Q: The target is a tautomerase family protein from Mycobacteriales.

Target sequence: MPFLHIRTSAGAFSDSAVDTLVARLTEASWRAESIPDTPQARLKAVAFHDEIPPGRTYCGGLKADELVALVLVDFTVGEGVLDPVRRDRFAADLERAARDTATDLGGRRLVTSVTFDEVPDGRWGRGGRIIRLPEMAAAAGFEHLREIAER

Starting minibinder: MKITAFKFGNKILLMAELKEDFYLVLYVNGDDIYIYLVEDDEAYEVASSKLSDYNLEEMKKQVKERYKEYTELLMEELKELDKYLKKFKR

Computed backbone of the complex, before any changes:
Amino acid sequence: MPFLHIRTSAGAFSDSAVDTLVARLTEASWRAESIPDTPQARLKAVAFHDEIPPGRTYCGGLKADELVALVLVDFTVGEGVLDPVRRDRFAADLERAARDTATDLGGRRLVTSVTFDEVPDGRWGRGGRIIRLPEMAAAAGFEHLREIAER
Amino acid sequence: MKITAFKFGNKILLMAELKEDFYLVLYVNGDDIYIYLVEDDEAYEVASSKLSDYNLEEMKKQVKERYKEYTELLMEELKELDKYLKKFKR
Repeated sequence: MPFLHIRTSAGAFSDSAVDTLVARLTEASWRAESIPDTPQARLKAVAFHDEIPPGRTYCGGLKADELVALVLVDFTVGEGVLDPVRRDRFAADLERAARDTATDLGGRRLVTSVTFDEVPDGRWGRGGRIIRLPEMAAAAGFEHLREIAER
Repeated sequence: MKITAFKFGNKILLMAELKEDFYLVLYVNGDDIYIYLVEDDEAYEVASSKLSDYNLEEMKKQVKERYKEYTELLMEELKELDKYLKKFKR
């Protein structure tokens, strides 16, 4: 079950561009976790967006709001769900989505960054309960991790 | 009834769907083994032990003490999950 915290630099993305960016990153997260094509499973992918205000970006310890536009993503996921190929793919999808949806970079260089917070089982609480692999597997399917055992 | 097996690195899940939105799950996590019931997307632990101490009859006993419904079905499906666990770990 993906949980995305997405942060974008002020002025780089219009409101509609943010909506598009979030939709594309949500879709990328479904691909990263192989979420089944059902409303129930897909609605459990949560995203939260913050805007980075002017005057808050530094490079080399110096103010850099006029030099770079950031798209920062914290991707929270259960440990064991992703593999190196899936992490690589999401990072590439993020770069493409950010480049395609940016409204006005104003000469700023686009900088994308993703970190994967892979939570050890038993350390993730949602809805007042600790969520564990059995219930995540029931809800999300995780087809990329399946080995079929039939009677 | 279909049993689905998952591997998450060194963790193993064996899931038997008992009916719609109701699953019996055998879960191996490191040195521990658990039995869960998943009902309406909520997981309830109904048995546990160290993997080194795992015993089907003891697990059945714990399940009967902690969950009083569907006893015959649960005992039969636990036997099936146990069979698959032994095949899967080979």

All structures and effects on binding here are computed, not measured.

The first mutant is Asp41→Val + Glu77→Lys. These binder residues form salt bridges with the target's Lys44 and Arg151, respectively. What is the predicted effect on binding?

A: Neutral, so the starting design remains the parent sequence. The mutant has no reliable pose, but giving up both salt bridges seems to cost little.

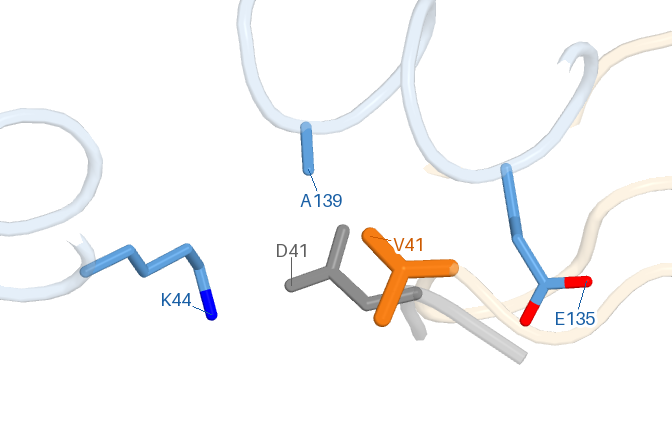
Asp41→Val near the target's Lys44, Glu135 and Ala139, with the old side chain gray, the new one orange and target residues blue. Dashes in these pictures mark polar contacts in a single prediction; the text counts only contacts that most of the models share.

Q: Thr4 lies against the target's Arg146, Leu13 against Leu133 and Pro134, and Phe88 against Glu147. Does Thr4→Asp + Leu13→Ile + Phe88→Trp reduce predicted affinity?

A: Yes, it seems to decrease, and the parent stays. With the pose uncertain, no single edit can be blamed.

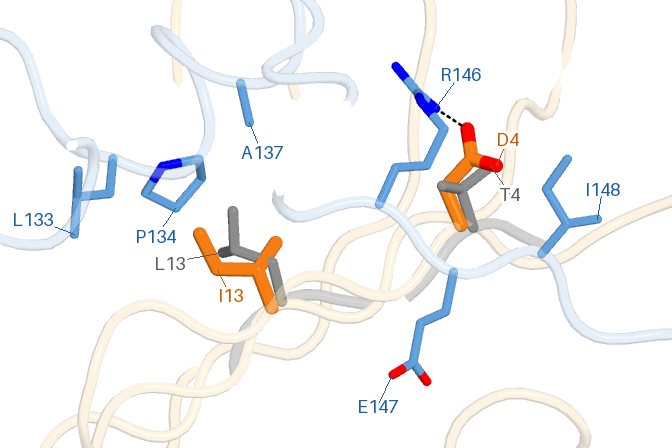
Leu13→Ile and Thr4→Asp near the target's Leu133, Pro134 and Arg146.

Q: Tyr36 rests on the target's Arg132 and Pro134, and Glu77 pairs with Arg151. Is Tyr36→Asn + Glu77→Trp predicted to bind better than the parent?

A: No, more poorly, so it is dropped. The pose is unresolved, though a small polar asparagine plausibly covers the proline less well than a ring does.

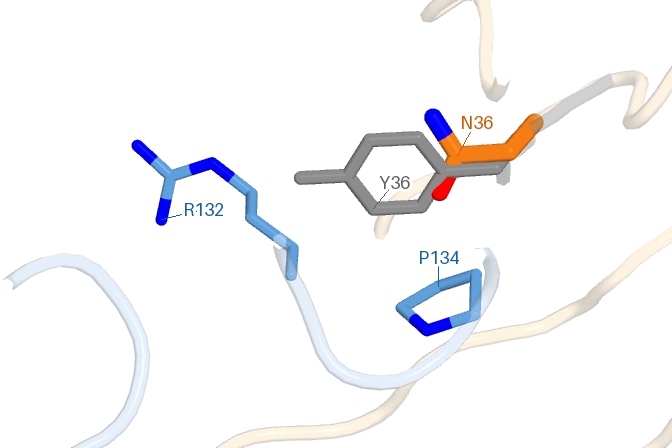
Tyr36→Asn beside the target's Arg132 and Pro134.

Q: Tyr34 has no steady target contact, while Asp41 pairs with the target's Lys44. Would Tyr34→Phe + Asp41→Arg give a stronger or weaker predicted binder?

A: Stronger, and it becomes the parent sequence. Phe34 still makes no steady contact, and Arg41 puts a like charge near Lys44, so neither explains the gain. It may arise elsewhere: the binder's Lys2 now meets the target's Ile148, and Lys11 forms a salt bridge with Glu79.

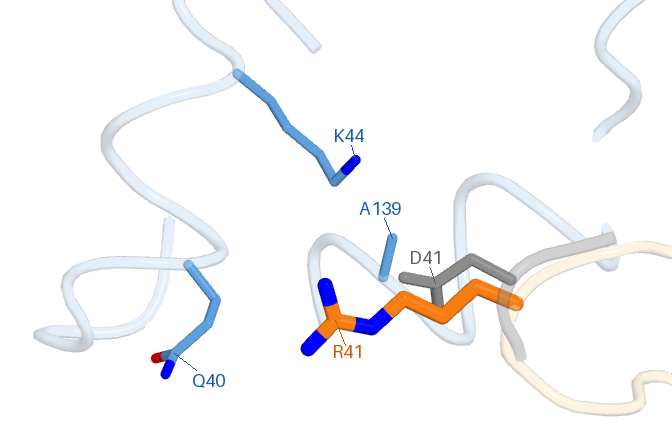
Asp41→Arg near the target's Gln40, Lys44 and Ala139.

Q: Ala5 shares a backbone hydrogen bond with the target's Glu147, Phe6 contacts Ala137, Phe142, Leu145 and Arg146, and Val25 touches Pro134. What is the predicted effect of Ala5→Lys + Phe6→Tyr + Val25→Leu?

A: Neutral, so the parent stays. The binder shifts, with Tyr6 on the target's Leu145, Arg146 and Ala149, and Leu25 and Met15 on Phe142. Positions 3 and 5 lose their backbone bonds, so gains and losses may cancel.

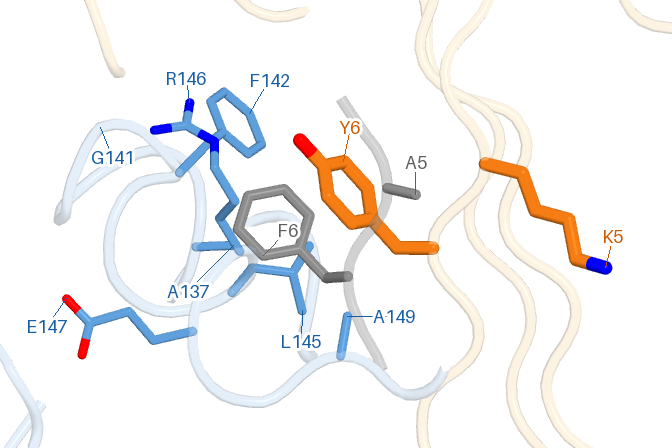
Phe6→Tyr and Ala5→Lys near the target's Leu145, Arg146, Glu147 and Ala149.

Q: Gly9, in a loop, grazes the target's Gly80, and Asn29 only brushes Asp121. Does Gly9→Arg + Asn29→Ser reduce predicted affinity?

A: No, it seems to increase, and both edits carry forward. Arg9 forms a salt bridge with the target's Glu79, and Ser29 hydrogen-bonds to Asp121. The binder moves, bringing Met15 and Val38 onto Phe142 and Phe34 onto Arg132. Satisfying those acidic groups, along with the new packing, probably outweighs the backbone bonds lost at positions 3 and 5.

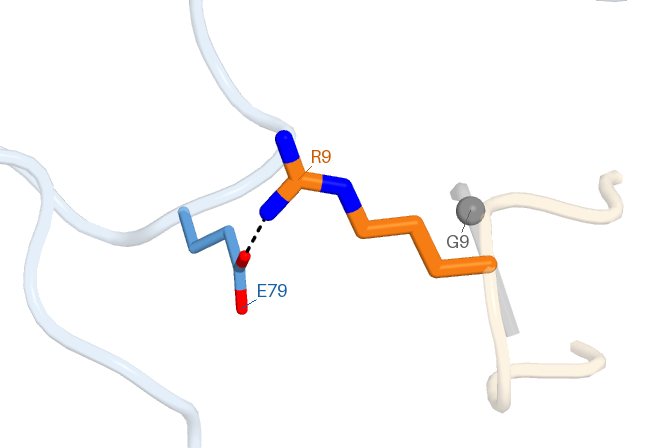
Gly9→Arg beside the target's Glu79, with the old binder laid onto the new pose.

Q: Phe6 now sits on the target's Leu145 and Ala149, and Phe8 on Gly80. Is Phe6→Tyr + Phe8→Ile a better predicted binder than the parent?

A: No, a poorer one, and it is set aside. Tyr6 hydrogen-bonds to the backbone of the target's Gly141, Ile8 reaches Leu133 and Leuc145's side of the surface while still touching Gly80, and the backbone bonds return in a shifted pose. But Lys11 loses Glu79 and Met15 leaves Phe142, which may matter more.

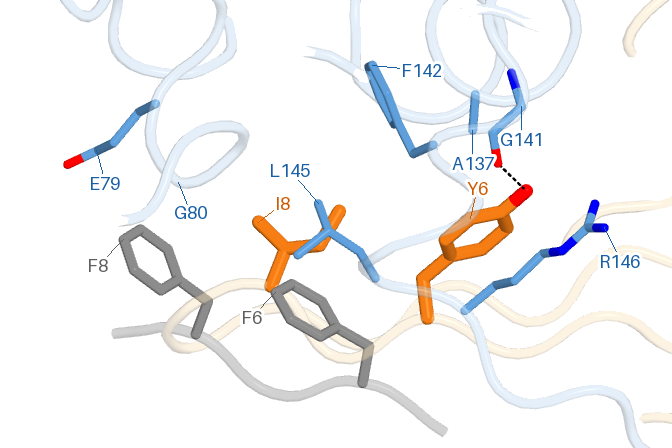
Phe6→Tyr and Phe8→Ile near the target's Gly80, Gly141, Phe142 and Leu145.

Q: Arg9 pairs with the target's Glu79, Leu13 contacts Pro134 and Phe142, and Arg41 hydrogen-bonds to the backbone of Ala139. Would Arg9→Glu + Leu13→Glu + Arg41→Gln be predicted stronger or weaker?

A: Much weaker, with no dependable pose, so the parent stays. Glu9 would face another acid and Glu13 would bring charge into a nonpolar patch; either could hurt.

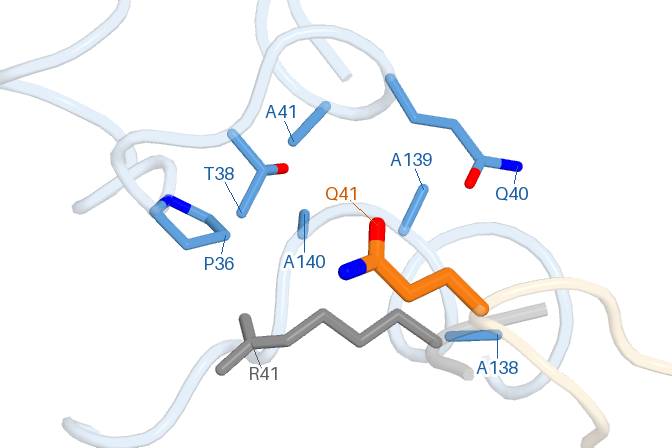
Arg41→Gln near the target's Pro36, Ala138 and Ala139.

Q: What is the predicted effect of Leu13→Lys alone, at that same contact with the target's Pro134 and Phe142?

A: Strongly negative, and it is discarded. No reliable pose emerges, but this edit isolates the position. Burying a charge against those rings is probably costly, which fits the glutamate mutant too.

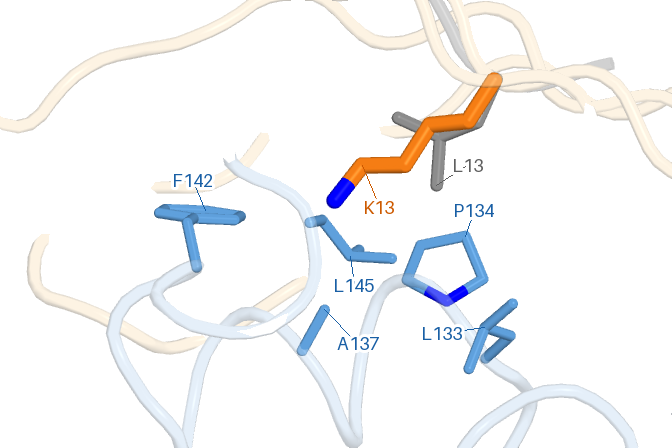
Leu13→Lys near the target's Leu133, Pro134 and Phe142.

Q: Lys11 forms a salt bridge with the target's Glu79 and leans on Asp121. Does Lys11→Met reduce predicted affinity?

A: No, it seems to increase, giving a new parent sequence. Met11 keeps contact with both target residues and adds Leu133, which the binder's Phe6 now touches too. A flexible nonpolar chain likely suits the edge of this hydrophobic patch, while Arg9 remains available to pair with Glu79.

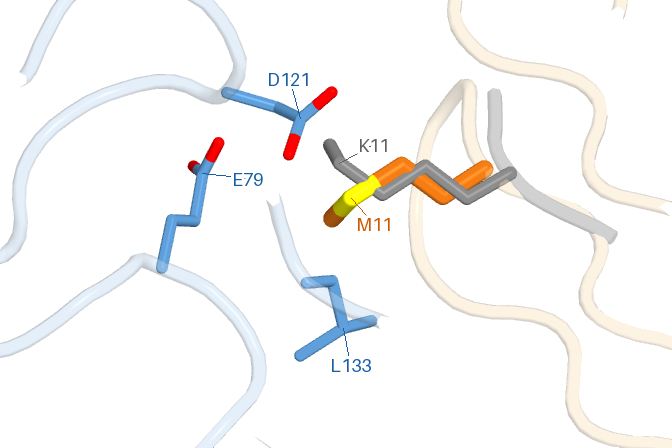
Lys11→Met among the target's Glu79, Asp121 and Leu133.

Q: Ala43 sits against the target's Glu135. Is Ala43→Arg predicted to bind better than the parent?

A: No, far worse, so alanine stays. The pose is uncertain. Despite the opposite charge nearby, there may be too little room for arginine against this target helix.

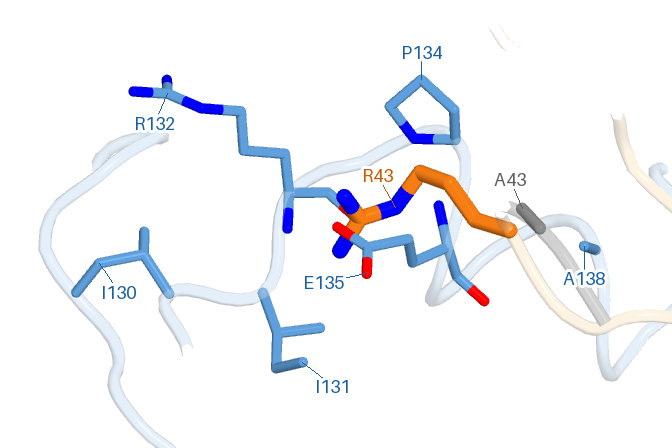
Ala43→Arg near the target's Pro134, Glu135 and Ala138, with the mutant laid onto the parent's pose.

Q: Met15 contacts the target's Phe142 and Arg146, and Tyr36 lies on Pro134 and Glu135. Would Met15→Glu + Tyr36→Lys be predicted stronger or weaker?

A: Much weaker, with no trustworthy pose, and neither edit is kept. Each new charge could have a partner, but covering the target's Phe142 and Pro134 with nonpolar surface is probably worth more.

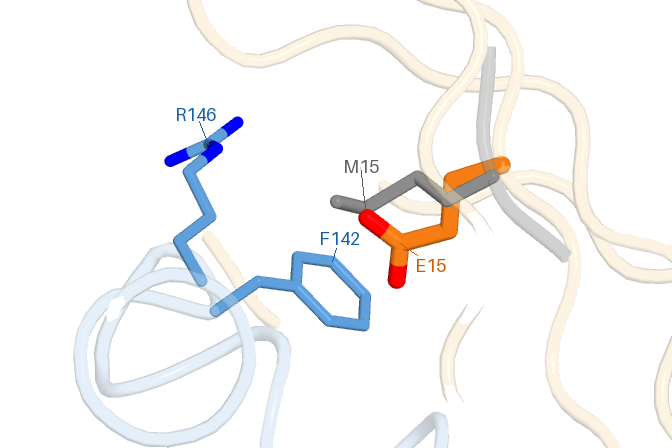
Met15→Glu near the target's Phe142 and Arg146, with the mutant laid onto the parent's pose.

Q: Phe8 rests on the target's Glu79 and Gly80, Phe34 on Arg132, and Arg41 bonds to the backbone of Ala139. What is the predicted effect of Phe8→Asn + Phe34→Gln + Arg41→Trp?

A: Strongly negative, so the parent stands. Lost aromatic packing or a bulky tryptophan could be responsible, but the pose is unresolved and the edits cannot be separated.

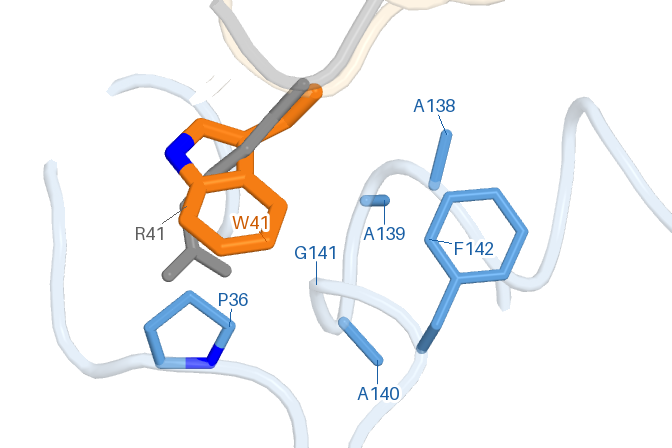
Arg41→Trp near the target's Pro36, Ala138 and Ala139, with the mutant laid onto the parent's pose.

Q: Thr4 touches the target's Arg146, Phe6 contacts Leu133, Leu145 and Ile148, and Tyr70 has no steady contact. Does Thr4→Lys + Phe6→Tyr + Tyr70→Gly reduce predicted affinity?

A: No, it seems to increase, and this becomes the parent sequence. Lys4 stretches along the target's Leu145, Arg146 and Glu147. Tyr6 packs with Leu133, His144 and Leu145 and hydrogen-bonds to the backbone of Gly80, while Gly70 makes no steady contact. The binder's Ile3 and Ala5 gain backbone bonds to Ile148 and Arg146, so better strand pairing may be the reason. Tyr6 also appeared in mutants that did not improve, so it cannot take the credit alone.

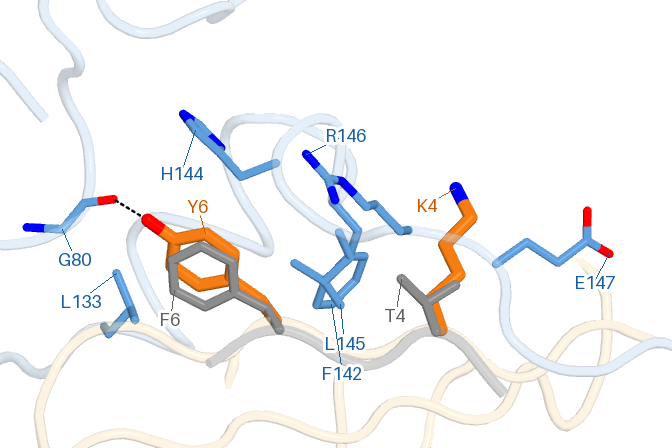
Phe6→Tyr and Thr4→Lys near the target's Gly80, Leu133, Leu145 and Glu147.

Q: Lys7 has no steady contact, and Met15 lies on the target's Phe142 and Leu145. Is Lys7→Arg + Met15→Leu a better predicted binder than the parent?

A: No, a poorer one, and it is dropped. Arg7 only skims the target's Ile148, and Leu15 keeps Phe142 but loses Leu145. The binder's first strand also loosens, with Ile3 losing its backbone bond to Ile148. Methionine's longer reach may matter here.

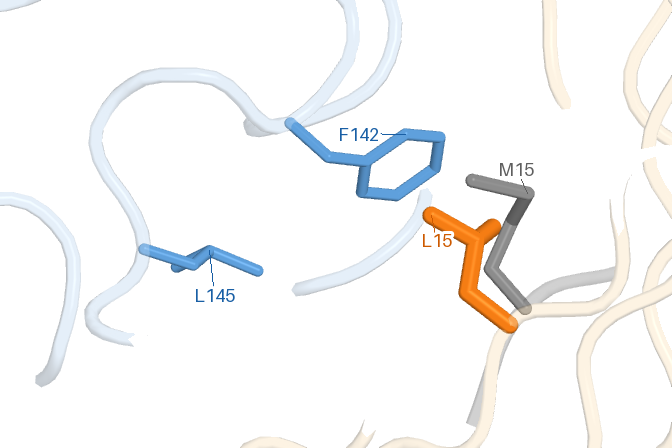
Met15→Leu beside the target's Phe142 and Leu145.

Q: Ile3 makes backbone bonds with the target's Ile148 and Ala149. Ile3 and Phe88 both pack against Ile148, which Leu14 grazes. Would Ile3→Val + Leu14→Phe + Phe88→Leu be predicted stronger or weaker?

A: Weaker, so the parent stays. Val3 keeps only the backbone bond to the target's Ile148, Leu88 loses steady contact, and Phe14 comes no more into play than leucine did. The smaller side chains likely leave Ile148 poorly covered.

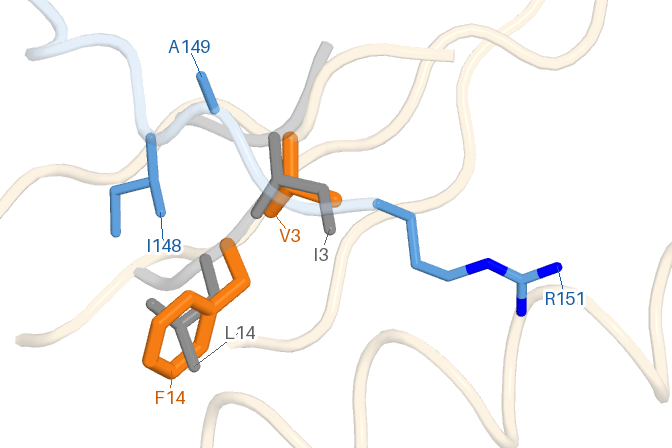
Ile3→Val and Leu14→Phe near the target's Ile148, Ala149 and Arg151.

Q: Which design is best overall?

A: The one carrying Thr4→Lys + Phe6→Tyr + Gly9→Arg + Lys11→Met + Asn29→Ser + Tyr34→Phe + Asp41→Arg + Tyr70→Gly. It is predicted to bind far better than the start, with a confidently modelled interface.

Final sequence: MKIKAYKFRNMILLMAELKEDFYLVLYVSGDDIFIYLVEDREAYEVASSKLSDYNLEEMKKQVKERYKEGTELLMEELKELDKYLKKFKR

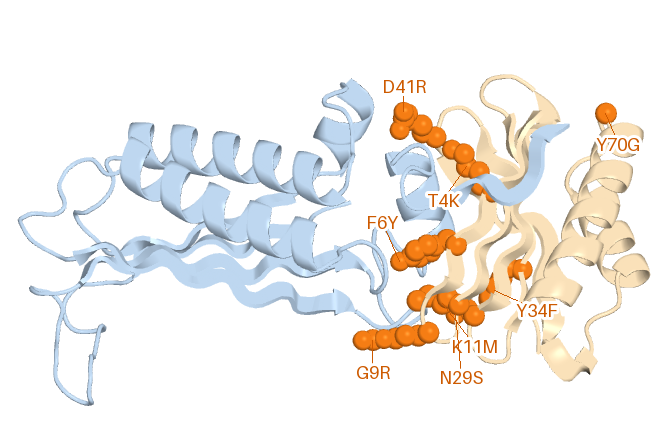
The final complex, with the target pale blue, the binder pale orange and side chains that differ from the start as orange spheres.

Q: What does this target want from a binder?

A: The predictions favor a first strand that pairs backbone to backbone with the target's Arg146 to Arg151, with the binder's Ile3, Tyr84 and Phe88 enclosing Ile148. They also favor nonpolar or aromatic side chains over the target's Leu133, Pro134, Phe142 and Leu145, supplied by Tyr6, Met11, Leu13, Met15, Val25, Tyr27 and Tyr36. At the rim, the favored design has Arg9 pairing with the target's Glu79, and Tyr27 and Ser29 hydrogen-bonding to Asp121.

The clearest things to avoid are a charge at binder position 13 and a long side chain like arginine at 43. Less certainly, since those edits came in groups, the predictions disfavor polar replacements at 8, 15, 34 and 36, and smaller side chains at 3 and 88.